# Designing a nanobody against a DUF6848 protein

The target was a DUF6848 domain-containing protein from Eubacteriales: MEDKSKEKSLKVEELKKKYGKLYEIKTEIEPRGEYETVAMLFYFKKPKTSSFNRYIRDMSKDSIRAMNNFVRDNIIEEQLEEIESQLEKYPALGLGVGEKLLSMLGLPKTTNFKLL

The starting nanobody, numbered sequentially rather than by an antibody scheme: QVQLVESGGGLVQAGGSLRLSCAASGYTFNIRVVGWFRQAPGKEREGVAAMFLRSGVALYADSVKGRFTISRDKGKNTVYLQMDSLKPEDTATYYCAALDVRGLKDYKWHWGQGTQVTVSS

Co-folded model of the target and the binder:
Amino acid sequence: MEDKSKEKSLKVEELKKKYGKLYEIKTEIEPRGEYETVAMLFYFKKPKTSSFNRYIRDMSKDSIRAMNNFVRDNIIEEQLEEIESQLEKYPALGLGVGEKLLSMLGLPKTTNFKLL
Amino acid sequence: QVQLVESGGGLVQAGGSLRLSCAASGYTFNIRVVGWFRQAPGKEREGVAAMFLRSGVALYADSVKGRFTISRDKGKNTVYLQMDSLKPEDTATYYCAALDVRGLKDYKWHWGQGTQVTVSS
Repeated sequence: MEDKSKEKSLKVEELKKKYGKLYEIKTEIEPRGEYETVAMLFYFKKPKTSSFNRYIRDMSKDSIRAMNNFVRDNIIEEQLEEIESQLEKYPALGLGVGEKLLSMLGLPKTTNFKLL
Repeated sequence: QVQLVESGGGLVQAGGSLRLSCAASGYTFNIRVVGWFRQAPGKEREGVAAMFLRSGVALYADSVKGRFTISRDKGKNTVYLQMDSLKPEDTATYYCAALDVRGLKDYKWHWGQGTQVTVSS
């Protein structure tokens, strides 16, 4: 327990060597019926244009599944099994994680329009 | 129960513009995504544009990038699709939809009834 922060730092440096720039996303869930929050940290590669196009194409059928596939496409390989387990339990988790990833990429944001 | 009502469709010549509106009424728990979809006769419904409400990020299908813009008026619970440089292949029924997420396993899309857009050559 006491060395998990140091071990995490060393793992992150190794992952950066493998993947280059990583996007760190923290998410929290309540895995039981009581108020107990479990925090998880996930690391993502920069998404390719094909991942965005896949999401738009598939979202009309099942937007949650489409976002979960976006998440699966872009998570580091070392965490794929872990996040698949969480997405099976909590399908909407991927929407939050995926939206955070999208916001970190510096994509253009929509603005309000005023009508005359 | 939420109701979505599209308006602003019609007949327009190629190269022209239309602005679609989607007004929401009723109650929602937590709308996370709004989007525009279209369906031409004999084809499957396809996503055109989506906006993630918490981040403000917008995504577009390749076929409409640079010509269509999704936007929102937070004060009026209204989402817009500005469609410029319209082409005959944009002819379709356009639907707005909103993804309501109440929990990690409790989510659904709410769909409008659609508005027709016809682009003549």

All structures and binding outcomes here were predicted by computer, not measured.

## The CDR3 loop

The first mutant combined L104V and K105F in CDR3. Binding-wise, it was predicted to be impaired. In the parent, the best design so far, L104 packed against target Y90 and A92, with a backbone hydrogen bond to A92, while K105 lay against target K89 and P91. The mutant could not be docked reliably, and either substitution may have been responsible.

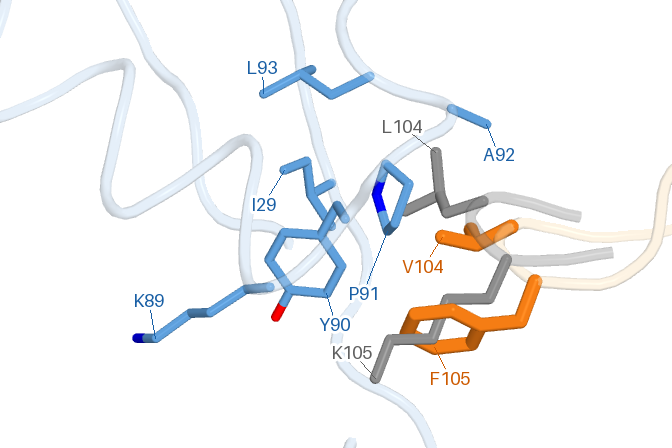
L104V and K105F near target K89, Y90, P91 and A92, with old side chains gray, new ones orange and target residues blue. The close-ups each come from a single predicted structure, whose polar contacts are dashed; a bond that most other predictions lack is treated as absent in the text.

Next came V101A, also in CDR3. Its expected effect on affinity was detrimental. V101 only grazed target A92 and L95, yet the mutant had no dependable binding mode. Such slight contacts did not explain the loss.

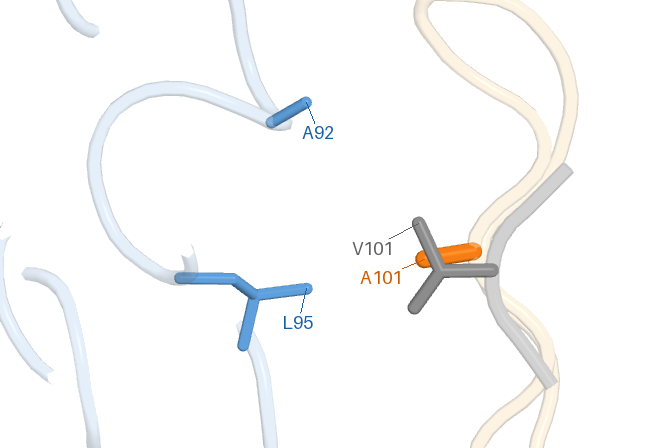
V101A beside target A92 and L95.

Predicted affinity after K105S and Y107H in CDR3 stood below the parent's. K105 had rested on target K89 and P91, and Y107 on target I64. The new placement was uncertain, but both replacements were smaller and may have offered too little packing surface.

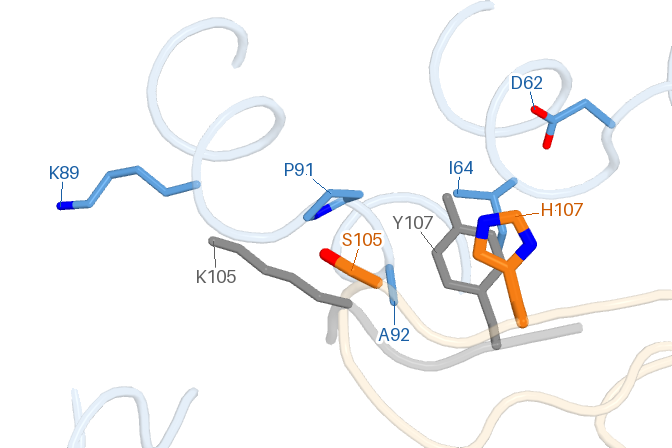
K105S and Y107H near target I64, K89 and P91.

## CDR2 and CDR3 on either side of the site

With S55T in CDR2 and K105R in CDR3, the modelled grip on the target tightened. S55 had packed on target E99 and hydrogen-bonded to it through the backbone; T55 leaned on target S103 instead. R105 replaced lysine's packing with a hydrogen bond to the backbone of target K89, a natural role for arginine's long, donor-rich side chain. Either substitution could have supplied the gain, and both entered the new parent.

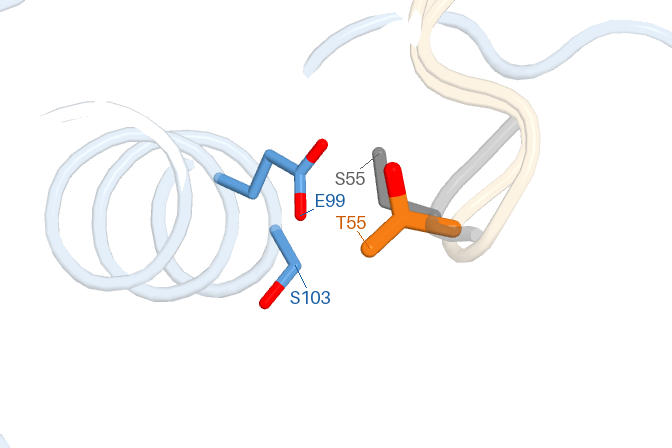
S55T beside target E99 and S103.

F52V in CDR2 with Y107W in CDR3 appeared to impair predicted binding severely. Binder F52 had sat among target Y55, M67, L95, E99 and L102, while Y107 touched target I64 and P91. No convincing complex emerged. Valine may have underfilled the largely hydrophobic pocket, or tryptophan may have crowded its site.

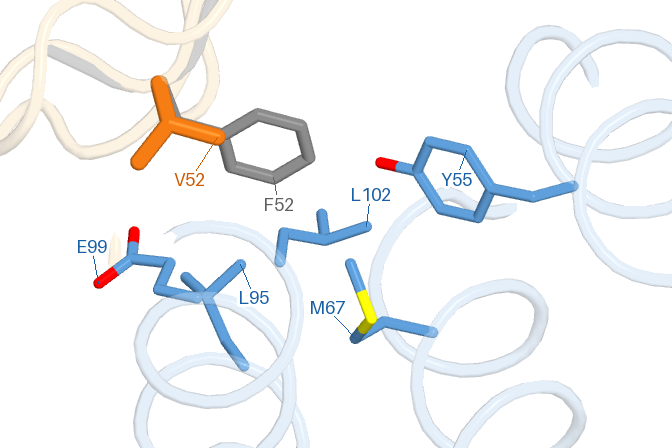
F52V, overlaid on the parent's pose, among target Y55, M67, L95, E99 and L102.

The following mutant carried Y107I alone. Binding-wise, it was predicted to be greatly impaired, and its position on the target was unresolved. Isoleucine is hydrophobic but short and branched, so greasiness alone apparently could not replace tyrosine against target I64 and P91.

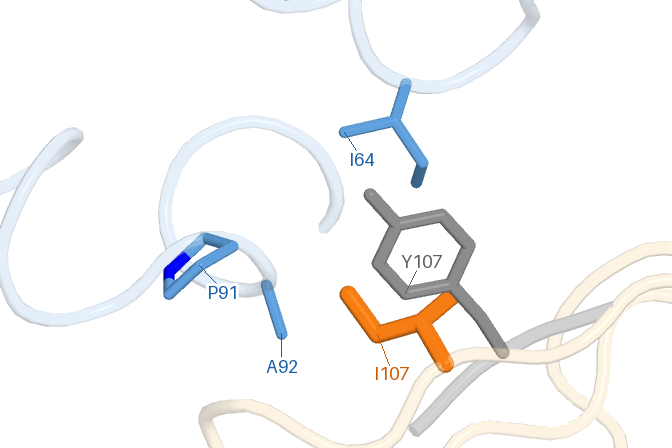
Y107I near target I64, P91 and A92.

## CDR1 and its neighbors around target L95 and E99

For R32N in CDR1 with R54F in CDR2, the expected effect on affinity was strongly detrimental. Binder R32 had packed on target L95 and formed a salt bridge with target E99, which R54 just brushed. The mutant found no reliable fit. Removing both positive charges beside a glutamate was a plausible cause.

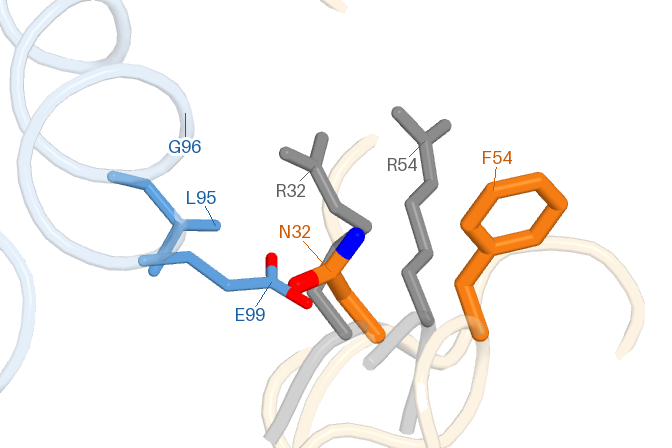
R32N and R54F near target L95, G96 and E99.

Predicted affinity after R32K in CDR1 and L104H in CDR3 stood far above the parent's. K32 kept the packing on target L95 but lost the salt bridge to target E99, which binder R54 took over. H104 retained the contacts with target Y90 and A92, added P91 and hydrogen-bonded to the A92 backbone. A flat, polar ring may suit this mix of side chains and exposed backbone. Both substitutions were carried forward.

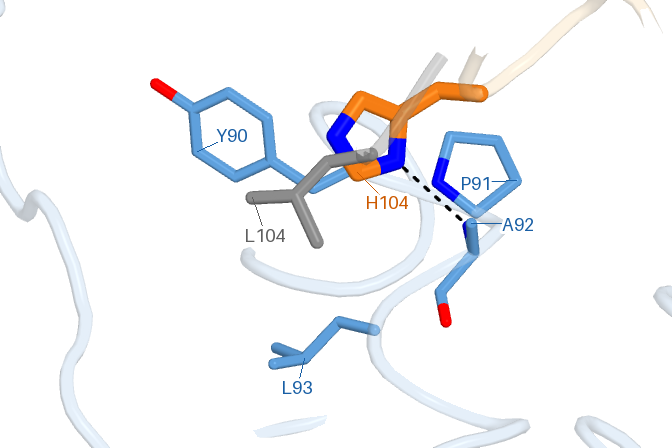
L104H beside target Y90, P91 and A92.

With the CDR3 reversions H104L and R105K, the modelled grip loosened sharply. L104 reached target I29 and kept a backbone bond to A92, but lost P91. K105 merely packed on target K89, where the parent's arginine had bonded to the backbone of E88 and K89 and touched P91. Giving up these side-chain bonds may have weakened the loop's anchorage.

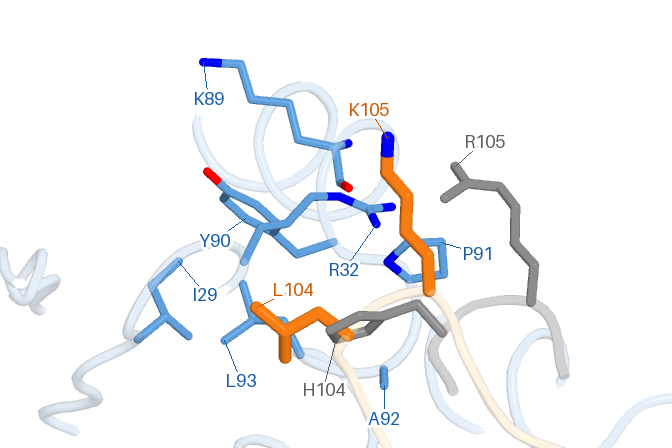
H104L and R105K near target I29, K89, Y90, P91 and A92.

K32G in CDR1 with L99F in CDR3 appeared to impair predicted binding heavily. K32 had covered target L95, and L99 had touched target S63. No trustworthy structure resulted. Glycine leaves no side chain for packing, and phenylalanine may have been too bulky.

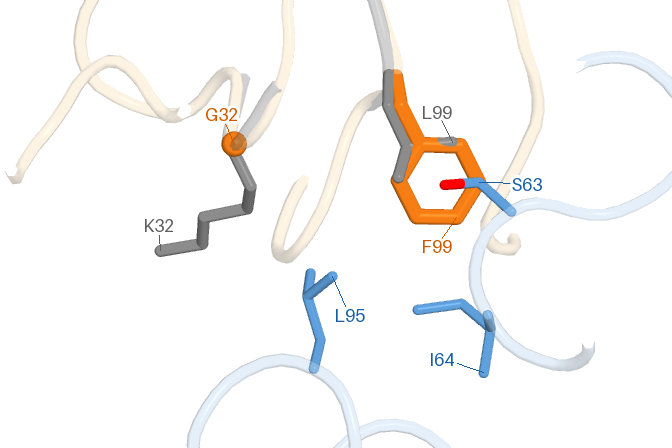
K32G and L99F, overlaid on the parent's pose, near target S63, I64 and L95.

## CDR2 and the CDR3 contacts

The next mutant joined V57Y in CDR2 to Y107L in CDR3. Binding-wise, it was predicted to be badly impaired. V57 had nestled against target L102, S103 and K109. In this parent, Y107 packed on target D62 and I64 and hydrogen-bonded to D62. The mutant's docking was uncertain, but leucine lacks tyrosine's ring and hydroxyl, and a ring at 57 may not have fitted.

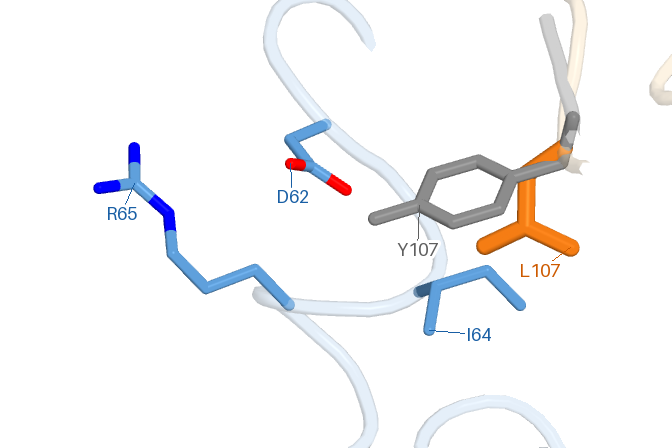
Y107L, overlaid on the parent's pose, near target D62, I64 and R65.

For F52P in CDR2 with Y107F in CDR3, the expected effect on affinity was very detrimental. The nanobody settled in a different orientation. P52 met target G106 and L107, away from the old pocket, while F107 left target D62 and I64 for I56 and P108. Losing either the ring at 52 or the hydroxyl at 107 could have undermined the original arrangement.

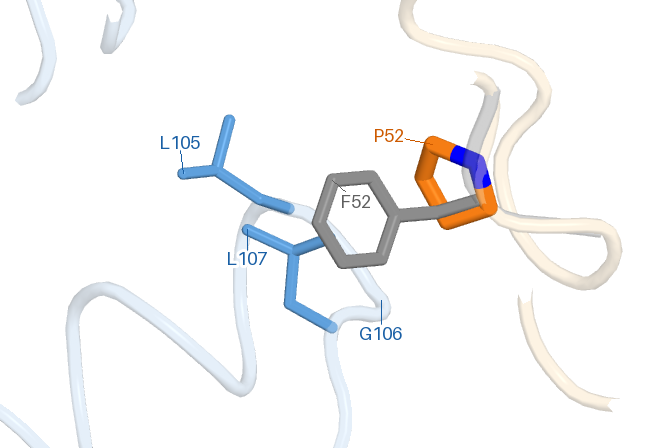
F52P near target L105, G106 and L107, with the parent overlaid on the mutant's pose.

Predicted affinity after F52L and T55D, both in CDR2, stood far below the parent's, with no clear binding mode. Leucine may have filled the pocket at target Y55 and M67 less well than phenylalanine. T55 had packed on target E99 and S103 and hydrogen-bonded to E99, so aspartate risked setting like charges together.

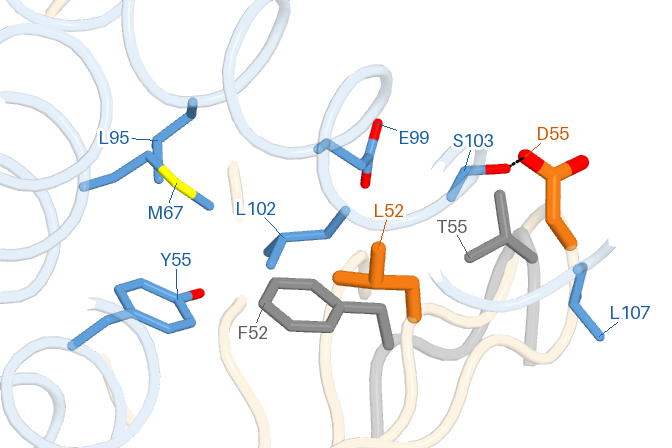
F52L and T55D near target Y55, M67, E99, L102 and S103.

With R54L in CDR2 and H104P in CDR3, the modelled grip loosened greatly, and no credible complex formed. Leucine could not maintain R54's salt bridge to target E99. Proline could not donate H104's hydrogen bond to target A92, and may also have distorted the loop.

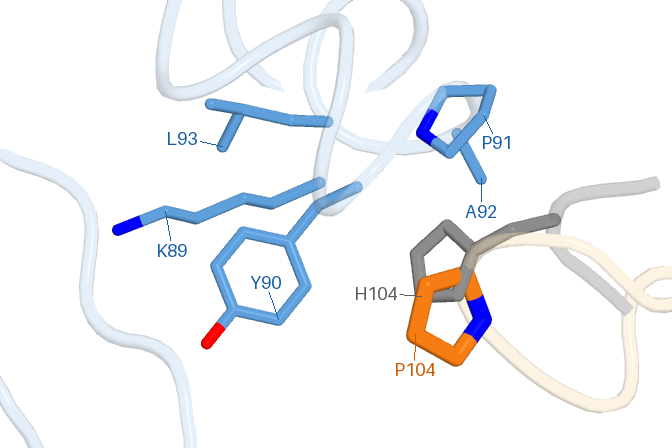
H104P beside target Y90, P91 and A92.

F52N in CDR2 with R105W in CDR3 appeared to impair predicted binding drastically. The mutant could not be placed with confidence. Asparagine was probably too small and polar for the pocket at target M67 and L102, and tryptophan was unlikely to reproduce arginine's bonds to the backbone of target E88 and K89.

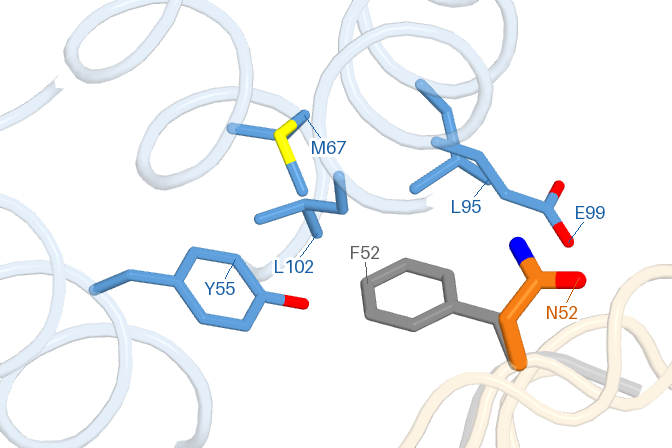
F52N, overlaid on the parent's pose, among target Y55, M67, L95, E99 and L102.

Another mutant paired V57I in CDR2 with H104L in CDR3. Binding-wise, it was predicted to be much impaired. I57 kept target L102 and S103 but lost K109, and L104 again traded target P91 for I29. Binder F52 also lost touch with target Y55. This second large drop with H104L pointed toward the histidine, although V57I may have contributed.

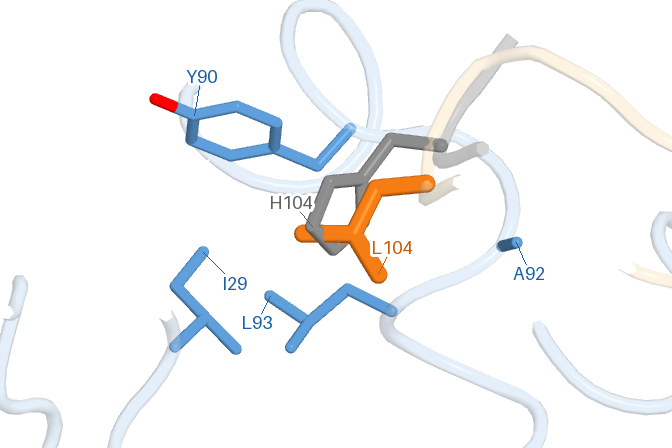
H104L near target I29, Y90 and A92, with the parent overlaid on the mutant's pose.

For F52I in CDR2 with G103A in CDR3, the expected effect on affinity was severely detrimental, and the docking was inconclusive. Isoleucine may have matched the pocket at target Y55 and M67 poorly. G103 scarcely contacted target A92, but alanine could have restricted the loop's backbone.

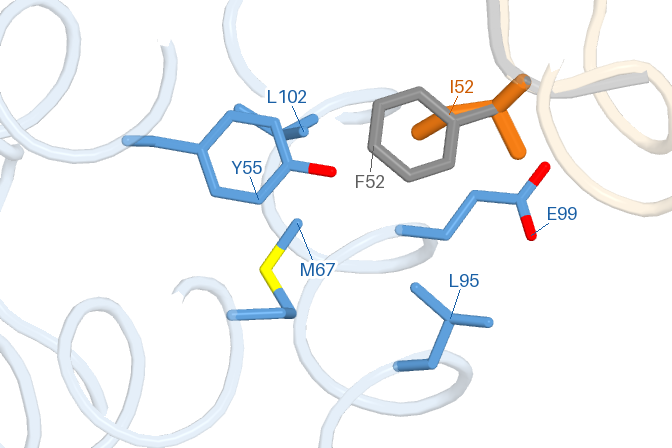
F52I, overlaid on the parent's pose, among target Y55, M67, L95, E99 and L102.

## CDR1 at position 32

Predicted affinity after K32R alone stood above the parent's. Arginine kept the packing on target L95 and restored the salt bridge to target E99, while binder R54 and T55 gave up their bonds to that glutamate. Arginine's reach probably let it serve both target residues at once. The substitution was kept, and it also showed that the earlier gain from R32K with L104H belonged to the histidine.

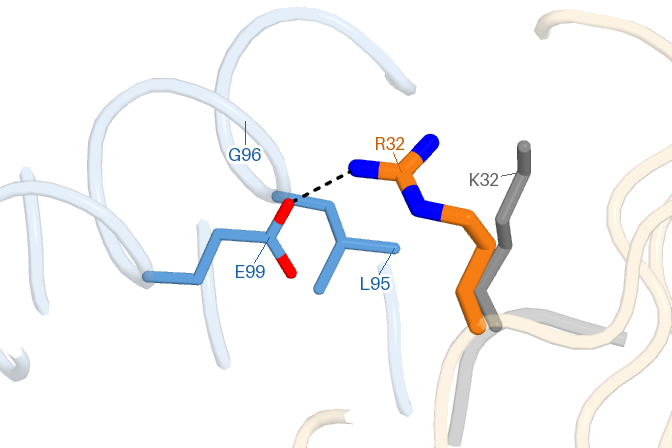
K32R beside target L95, G96 and E99.

## What the target wants from a binder

That last mutant was the best overall. It differed from the start by S55T, L104H and K105R, and was predicted to bind far better, with a confidently modelled interface.

Final sequence: QVQLVESGGGLVQAGGSLRLSCAASGYTFNIRVVGWFRQAPGKEREGVAAMFLRTGVALYADSVKGRFTISRDKGKNTVYLQMDSLKPEDTATYYCAALDVRGHRDYKWHWGQGTQVTVSS

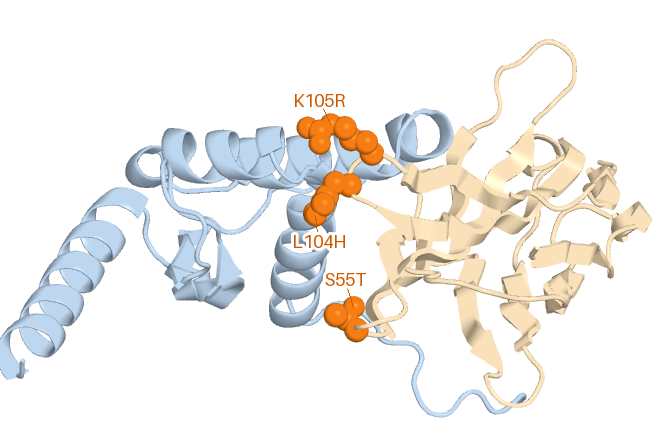
The final complex, with the target pale blue, the binder pale orange and side chains that differ from the start as orange spheres.

In CDR3, the predictions favored polar side chains that both pack and donate hydrogen bonds. H104, the best-supported gain, engaged target Y90, P91 and A92. R105 bonded to the backbone of target E88 and K89, though its benefit was never separated from that of T55. Position 107 favored tyrosine against target D62 and I64.

Around target L95 and E99, the predictions favored arginine at binder position 32 and phenylalanine in the pocket at 52. Every mutant lacking that phenylalanine fared far worse, although each carried a second substitution. Binder V57 and L59 added hydrophobic packing on target L102, while binder F37 and W109 covered target M59 and S60.

The predictions argued against replacing Y107, returning to leucine at 104 or trimming V101, despite its slight contact. Less directly, they discouraged shrinking binder F52, removing positive charge near target E99 or adding an acid beside it.